# A minibinder for a Streptomyces substrate-binding protein

The target was a substrate-binding domain-containing protein from the Streptomyces violaceusniger group, possibly a single domain of it. Its site combined an exposed strand edge with neighbouring helices and loops.

Target sequence: MPSWLGFLRGPQSAGTALHRERGFREMLGELGHPLAPELVRPGDFSHDTARAAMRELLDRPHPSSAVFCANDLTALGAVDGAISLGVRVPEDVWVVGYDDIAMAAWEAYGLTTVRQPITDMARMAVRMLIEPIEDRTLPARRREFPAELVVRRSTAHTPAS

Starting minibinder, 63 residues: MKITKEEDEDGNPVLVLTKDENGKTEEYARIYEKPFKIIIEAKKALTKSEEAALIAEFKKELQ

Computed backbone of the complex, before any changes:
């Protein structure tokens, strides 16, 4: 169980960044793992900002054991920040992103992230709008599309021995 | 067709698809962008001729 969870937030002007952060805080709170304010740092969807912020999270008496990032670009900066301090991902710290950009899958990063299959969701949304509604007394059609966790090396565990 | 942005009761973004018909704005769909899921509510049917343009527009707005 991670003891010191960090979060690299997105730009506070971006609604999606704010809502991802709020949802993450609520989920952690329900699990009994609230985010300490000192472990929340700006990542701003910026590799260089995230790199510096990650170094701050890791250069502490109790370094973070897992760091969640508001998007993948932020997470890539976090990984590079860990590397610059000789901190190993995943052996010393887990890093998790959001988006599943192409670079998340690159061998150098192996980033665990959250994927929304936007093309498939957009096609499904339009298909729901084009298909006829057979009974006008029924409620509007509704479909939920949960985000998918794509697990890679950045949260992999070595086998116990 | 027009996509506008609103917020739900918790402040999460909501994309609203509307179309102007006979001088009135009619709502065709809502897309709720929750932190770890997307919810789509389809209220009215569109023609197939609008499909490709709408797919492109939704992809843009969902990013």

Initially, the binder's fourth strand paired with the target backbone at Arg141, Arg143 and Phe145, while its helix lay along the target helix bearing Ala122, Val126 and Leu129. All structures, and the consequences of every replacement, were predicted computationally rather than measured. Each design was compared with the parent sequence, the best binder up to that point.

## 1. Positions 55 and 56

The first design changed binder isoleucine 55 to arginine and alanine 56 to leucine. Ile55 had rested against target Arg123 and Val126; Ala56 had no stable contact.

Predicted affinity increased, and both replacements were kept. Arg55 retained only target Val126, and Leu56 found no steady partner. New contacts elsewhere, including binder Phe36 with target Val114, may have helped, but neither replacement could be credited alone.

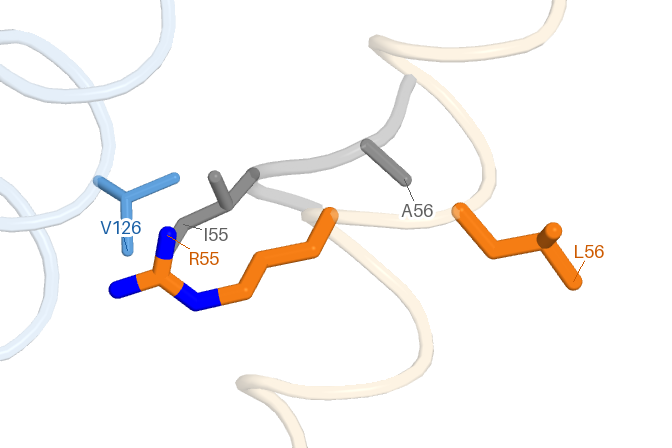
Isoleucine 55 to arginine and alanine 56 to leucine with target Val126; old side chains are gray, new ones orange and target residues blue. Dashes in these pictures mark polar contacts in a single prediction; some don't hold up in repeat predictions, and the text doesn't count them.

## 2. Positions 15 and 41

Leucine 15 to threonine accompanied glutamate 41 to arginine. Leu15 had grazed target Met121, while Glu41 formed a salt bridge with target Arg142.

The design scored far below the parent sequence and had no reliable pose. Turning a charge pair into a repulsion was a plausible cause.

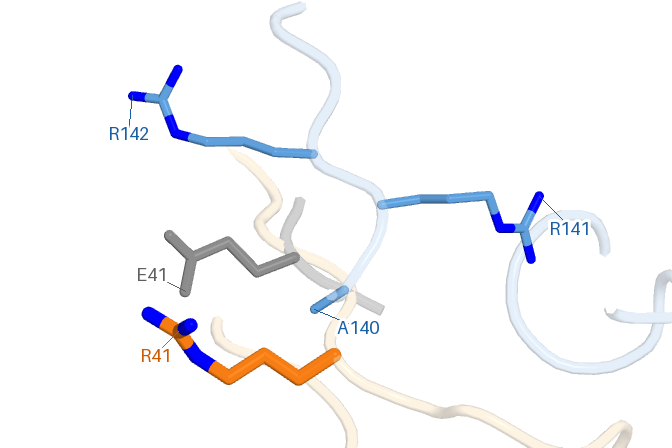
Glutamate 41 to arginine, overlaid on the earlier pose, with target Ala140, Arg141 and Arg142.

## 3. Position 11

Glycine 11 to aspartate altered a residue whose backbone hydrogen-bonded to target His19.

Predicted affinity was essentially unchanged, and glycine stayed. Asp11 merely brushed target Gly15 and Thr16, suggesting that the original bond was dispensable.

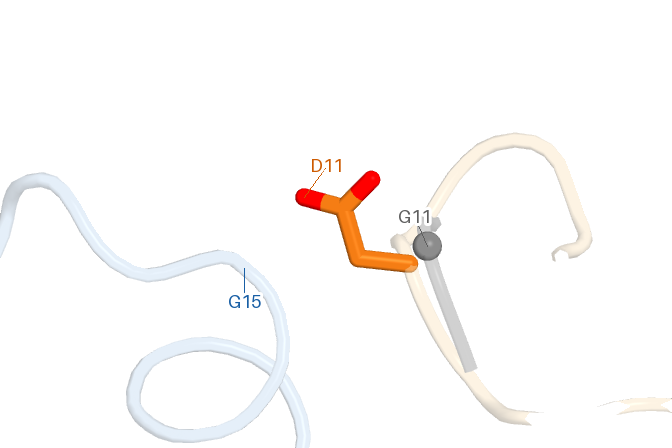
Glycine 11 to aspartate beside target Gly15.

## 4. Positions 39, 45 and 48

This design combined isoleucine 39 to valine, alanine 45 to proline and lysine 48 to isoleucine. On the target, Ile39 had contacted Arg142 and Glu144, Ala45 had met Ile133, and Lys48 had skimmed Ile130.

It scored above the parent sequence and succeeded it. Val39 kept the same partners, Pro45 lightly touched target Leu129, and Ile48 settled against target Ile130. Added nonpolar contact or a stiffer loop could have contributed.

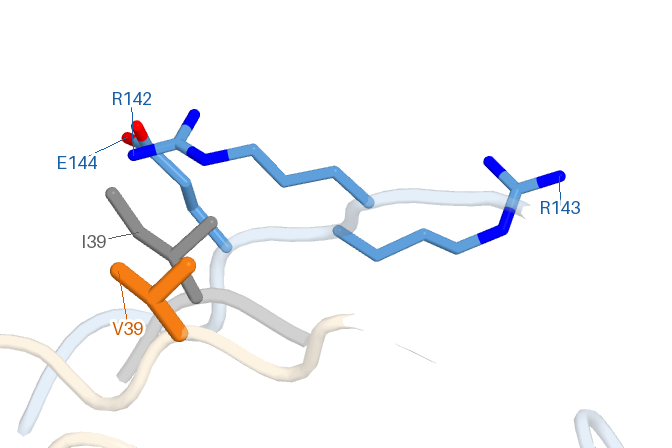
Isoleucine 39 to valine with target Arg142, Arg143 and Glu144.

## 5. Positions 34 and 45

Lysine 34 to serine was paired with proline 45 to alanine. The Lys34 backbone had bonded to target Gln116; Pro45 had grazed target Leu129.

Predicted affinity decreased sharply. Both new residues made only glancing contacts, and binder Leu46 lost its backbone bond to target Leu129, perhaps reflecting a looser loop.

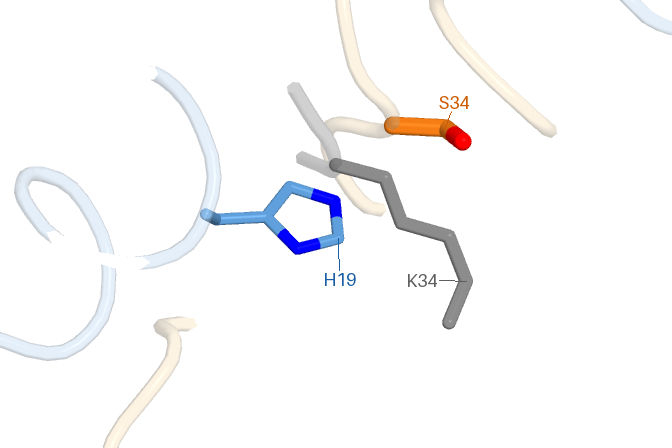
Lysine 34 to serine near target His19.

## 6. Position 36

The sole replacement was phenylalanine 36 to leucine. Phe36 had nestled among target Gly23, Phe24, Tyr98 and Val114.

This design scored below the parent sequence. Leu36 kept the backbone bond to target Ala147 but lost that packing, suggesting that the pocket preferred a broad aromatic ring.

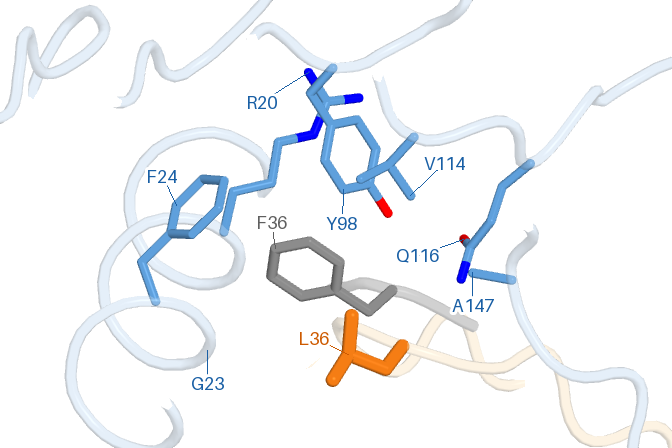
Phenylalanine 36 to leucine among target Gly23, Phe24, Tyr98 and Val114.

## 7. Positions 29, 38 and 51

The replacements were alanine 29 to lysine, isoleucine 38 to leucine and glutamate 51 to proline. Their target partners had been Leu129 for Ala29; Gln116, Pro117 and Met121 for Ile38; and Val126 and Ile130 for Glu51.

A large decrease in predicted affinity followed, with no dependable pose. Charge beside a nonpolar patch, altered branching or proline within the helix could each have been responsible.

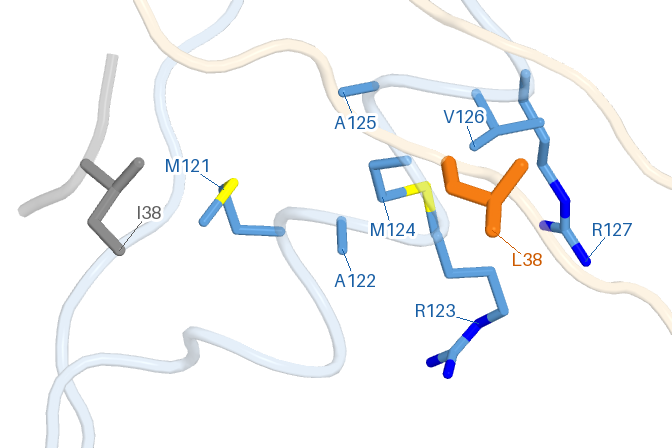
Isoleucine 38 to leucine, overlaid on the earlier pose, with target Met121 through Arg127.

## 8. Positions 15 and 43

Leucine 15 to asparagine came with lysine 43 to valine. The old residues had only just reached target Met121 and Ala140, respectively.

The pair scored far below the parent sequence. Asn15 had no steady contact, and Val43 brushed target Leu129, Ile133 and Ala140. These small differences did not explain the loss; a polar residue at 15 may have disturbed the binder's fold.

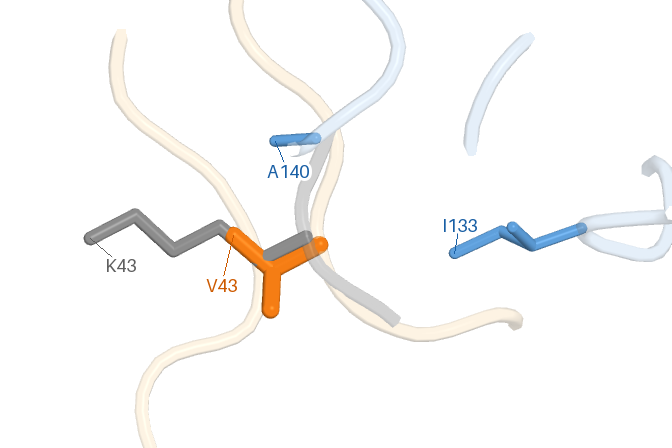
Lysine 43 to valine with target Ile133 and Ala140.

## 9. Positions 10, 29 and 62

Aspartate 10 to asparagine joined alanine 29 to asparagine and leucine 62 to lysine. The Asp10 backbone had bonded to target His19, while Ala29 and Leu62 lay against target Leu129 and Ile118, respectively.

Predicted affinity decreased greatly. The binder shifted, both asparagines made marginal contact, and Lys62 formed a salt bridge with target Asp120. That bridge apparently could not offset the lost nonpolar packing.

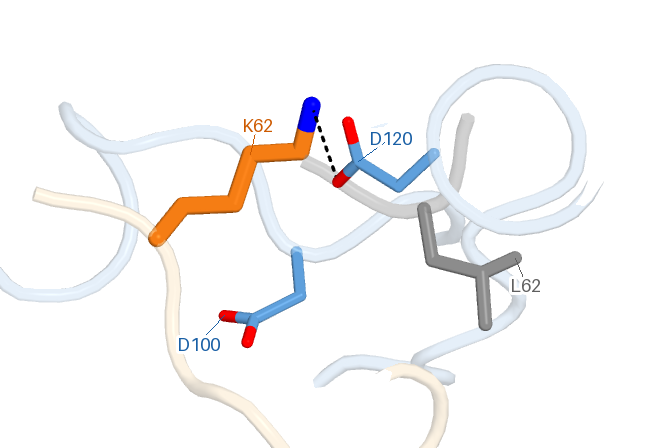
Leucine 62 to lysine with target Asp100 and Asp120.

## 10. Positions 39, 47 and 58

This design carried valine 39 to glutamine, threonine 47 to glutamine and phenylalanine 58 to tyrosine. Val39 had contacted target Arg142 and Glu144, Thr47 had skimmed target Ile130, and Phe58 had covered target Ala122, Ala125 and Val126.

It scored far lower and could not be placed reliably. Burying the tyrosine hydroxyl against a nonpolar surface was one possible cost.

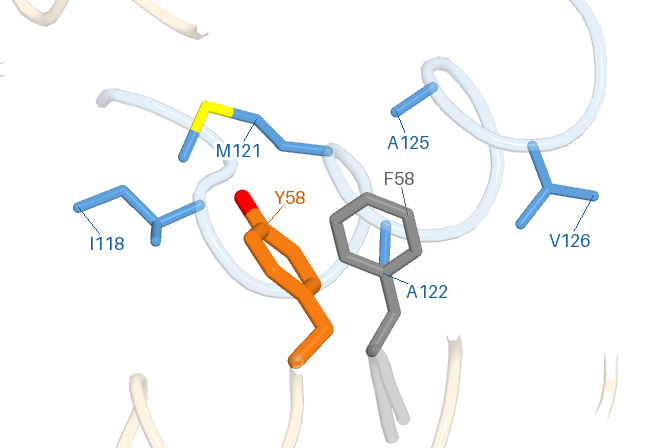
Phenylalanine 58 to tyrosine with target Ala122, Ala125 and Val126.

## 11. Positions 40 and 50

Isoleucine 40 to leucine accompanied glutamate 50 to alanine. Ile40 had sat among target Met121, Met124, Ala125, Met128 and Phe145; Glu50 had scarcely reached target Ile130.

Predicted affinity decreased steeply, leaving the pose uncertain. The extensively packed position 40 was the likelier cause, since β-branched isoleucine suits strands better than leucine does.

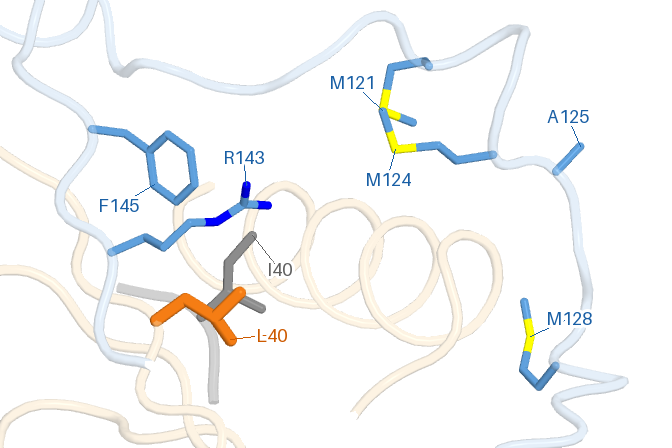
Isoleucine 40 to leucine among target Met121, Met124, Met128 and Phe145.

## 12. Positions 29 and 42

Alanine 29 to arginine was combined with alanine 42 to valine. Both alanines had touched target Leu129, and Ala42 also met target Met128.

The result scored far below the parent sequence, without a trustworthy pose. Either larger side chain may have crowded this patch.

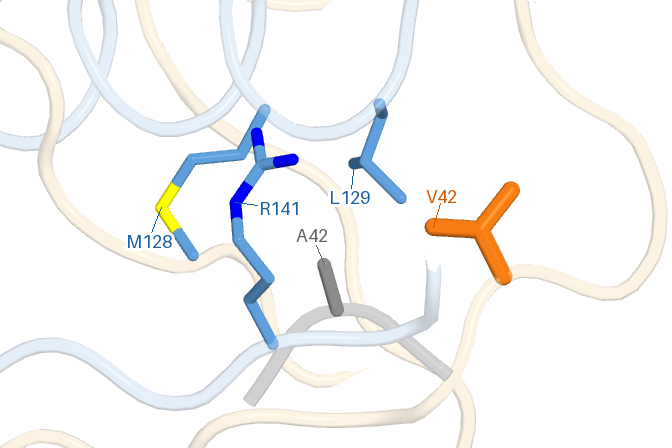
Alanine 42 to valine, overlaid on the earlier pose, with target Met128, Leu129 and Arg141.

## 13. Positions 35 and 42

Proline 35 to tyrosine came with alanine 42 to leucine. Pro35 had leaned on target His19 and Gly23, and Ala42 on target Met128 and Leu129.

The decrease in predicted affinity was large, and no convincing pose emerged. Added bulk at either position, or losing proline's restraint on the loop, could have explained it.

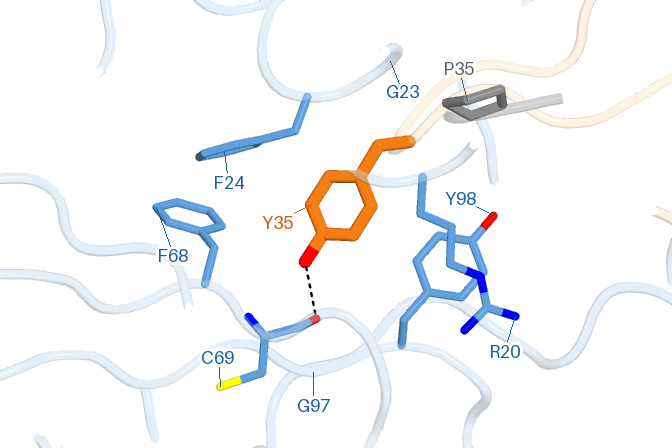
Proline 35 to tyrosine with target Arg20, Gly23, Phe24 and Tyr98.

## 14. Positions 33, 46 and 51

The replacements were glutamate 33 to leucine, leucine 46 to alanine and glutamate 51 to glutamine. Glu33 had contacted target Gln116, Leu46 target Leu129 and Ile130, and Glu51 target Val126 and Ile130.

This combination scored far lower. Leu33 hardly reached target Gln116, Ala46 lost target Ile130, and Gln51 lost target Val126. Thinner packing was the probable cost.

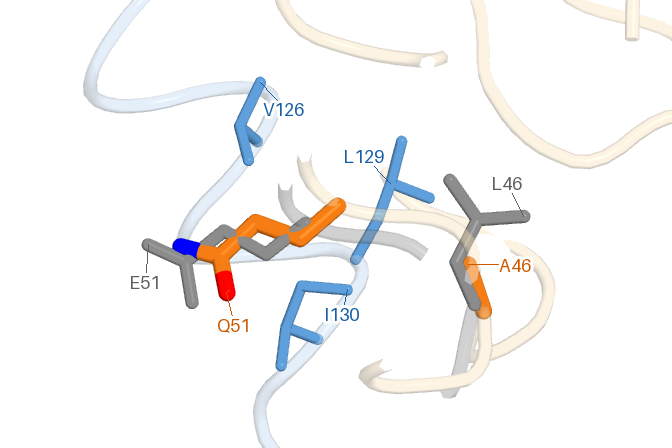
Leucine 46 to alanine and glutamate 51 to glutamine with target Val126, Leu129 and Ile130.

## 15. Positions 36 and 45

Phenylalanine 36 to glycine was paired with proline 45 to alanine. Phe36 had occupied the pocket by target Phe24 and Tyr98; Pro45 had brushed target Leu129.

Predicted affinity decreased severely, and the binder had no reliable placement. Glycine presumably emptied the pocket, although the lost proline may also have mattered.

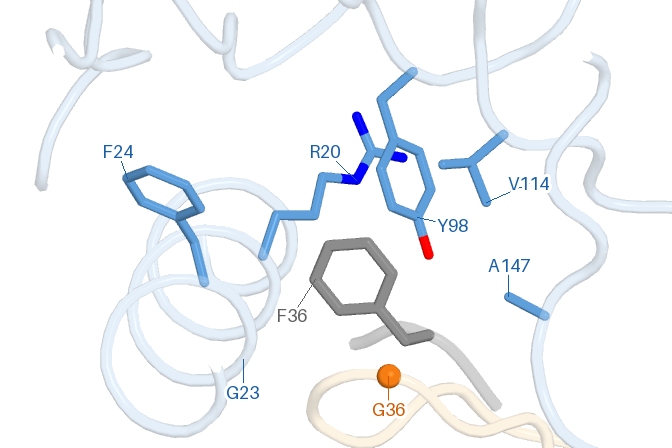
Phenylalanine 36 to glycine with target Phe24, Tyr98 and Val114.

## 16. Position 44

Lysine 44 to tyrosine changed a loop residue that had only grazed target Leu129.

The design scored far below the parent sequence. Tyr44 found no steady partner, and the binder shifted, separating its Ala29 and Ile31 from target Leu129 and Met121. Local contacts did not explain so large an effect.

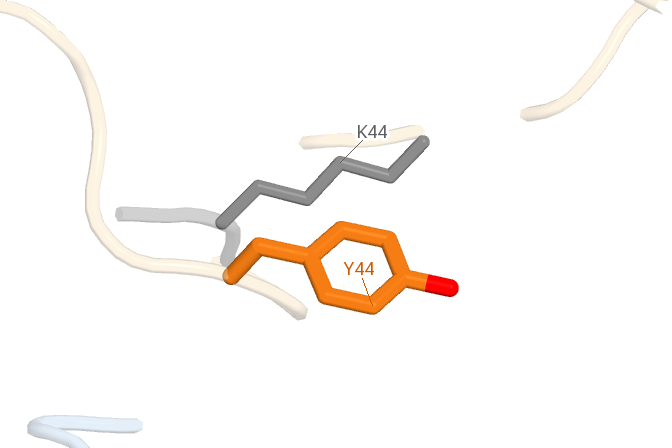
Lysine 44 to tyrosine, with no target residue near enough to draw.

## 17. Positions 28, 38 and 51

Tyrosine 28 to histidine joined isoleucine 38 to tyrosine and glutamate 51 to aspartate. Tyr28 had skimmed target Leu129, Ile38 had fitted against target Gln116, Pro117 and Met121, and Glu51 against target Val126 and Ile130.

Predicted affinity decreased sharply. His28 and Asp51 preserved those contacts, while Tyr38 hydrogen-bonded to target Gln116 but left Pro117. Binder Ile31 and Lys34 also lost contacts, so the ring may have displaced its neighbours.

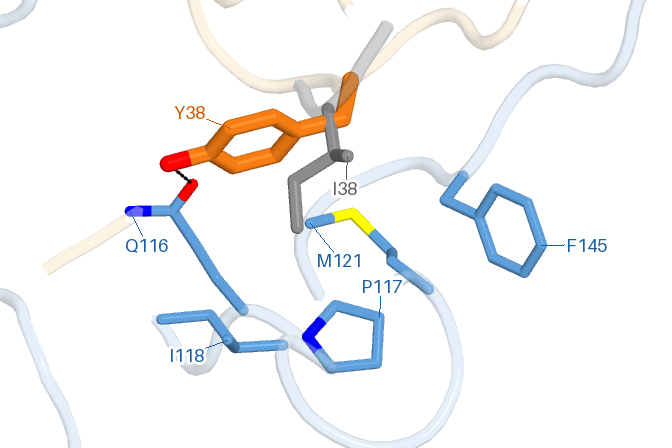
Isoleucine 38 to tyrosine with target Gln116, Pro117, Met121 and Phe145.

## 18. Position 55

Arginine 55 to isoleucine restored the starting residue. Arg55 had rested on target Val126.

This design scored above the parent sequence and was kept. The binder shifted, placing Ile55 against target Met121 and Ala125, and Asp10 in a salt bridge with target Arg22, although Phe36 left target Phe24. Isoleucine probably suited this nonpolar surface. Design 1 may therefore have owed its gain to Leu56, or the preference at 55 may have changed with the intervening replacements.

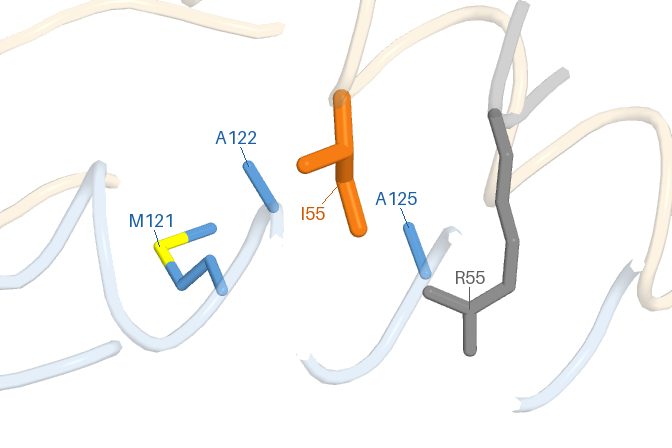
Arginine 55 to isoleucine with target Met121, Ala122 and Ala125.

## What the predictions favored

Design 18 was the best overall and scored far above the start. It retained Val39, Pro45, Ile48 and Leu56 as its replacements.

Final sequence: MKITKEEDEDGNPVLVLTKDENGKTEEYARIYEKPFKIVIEAKKPLTISEEAALILEFKKELQ

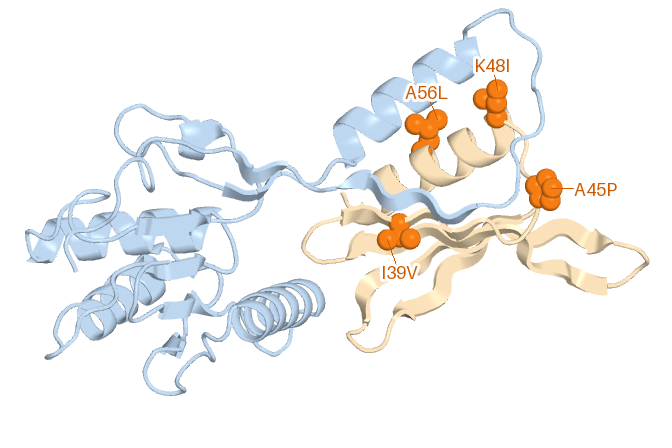
The final complex, with the target pale blue, the binder pale orange and side chains differing from the start as orange spheres.

The predictions favored backbone pairing from binder positions 36, 38, 40 and 42 to target Ala147, Phe145, Arg143 and Arg141. Phenylalanine at 36 was supported by an isolated replacement. Combined replacements suggested, less firmly, isoleucine at 38 and 40, small residues at 29 and 42, proline at 35 and 45, and glutamate at 41 opposite target Arg142.

The binder helix fared best with a largely nonpolar face. In the final model, Ile48 met target Met128 and Leu138, Ile55 and Leu56 covered the target helix from Met121 to Val126, and Leu62 touched target Ile118.

The predictions disfavored shrinking binder Phe36 or placing tyrosine at 44. Designs with extra bulk at 35, 38 or 42, positive charge at 41, or polar residues at 15, 29 or 62 also fared poorly, even where a new hydrogen bond or salt bridge appeared.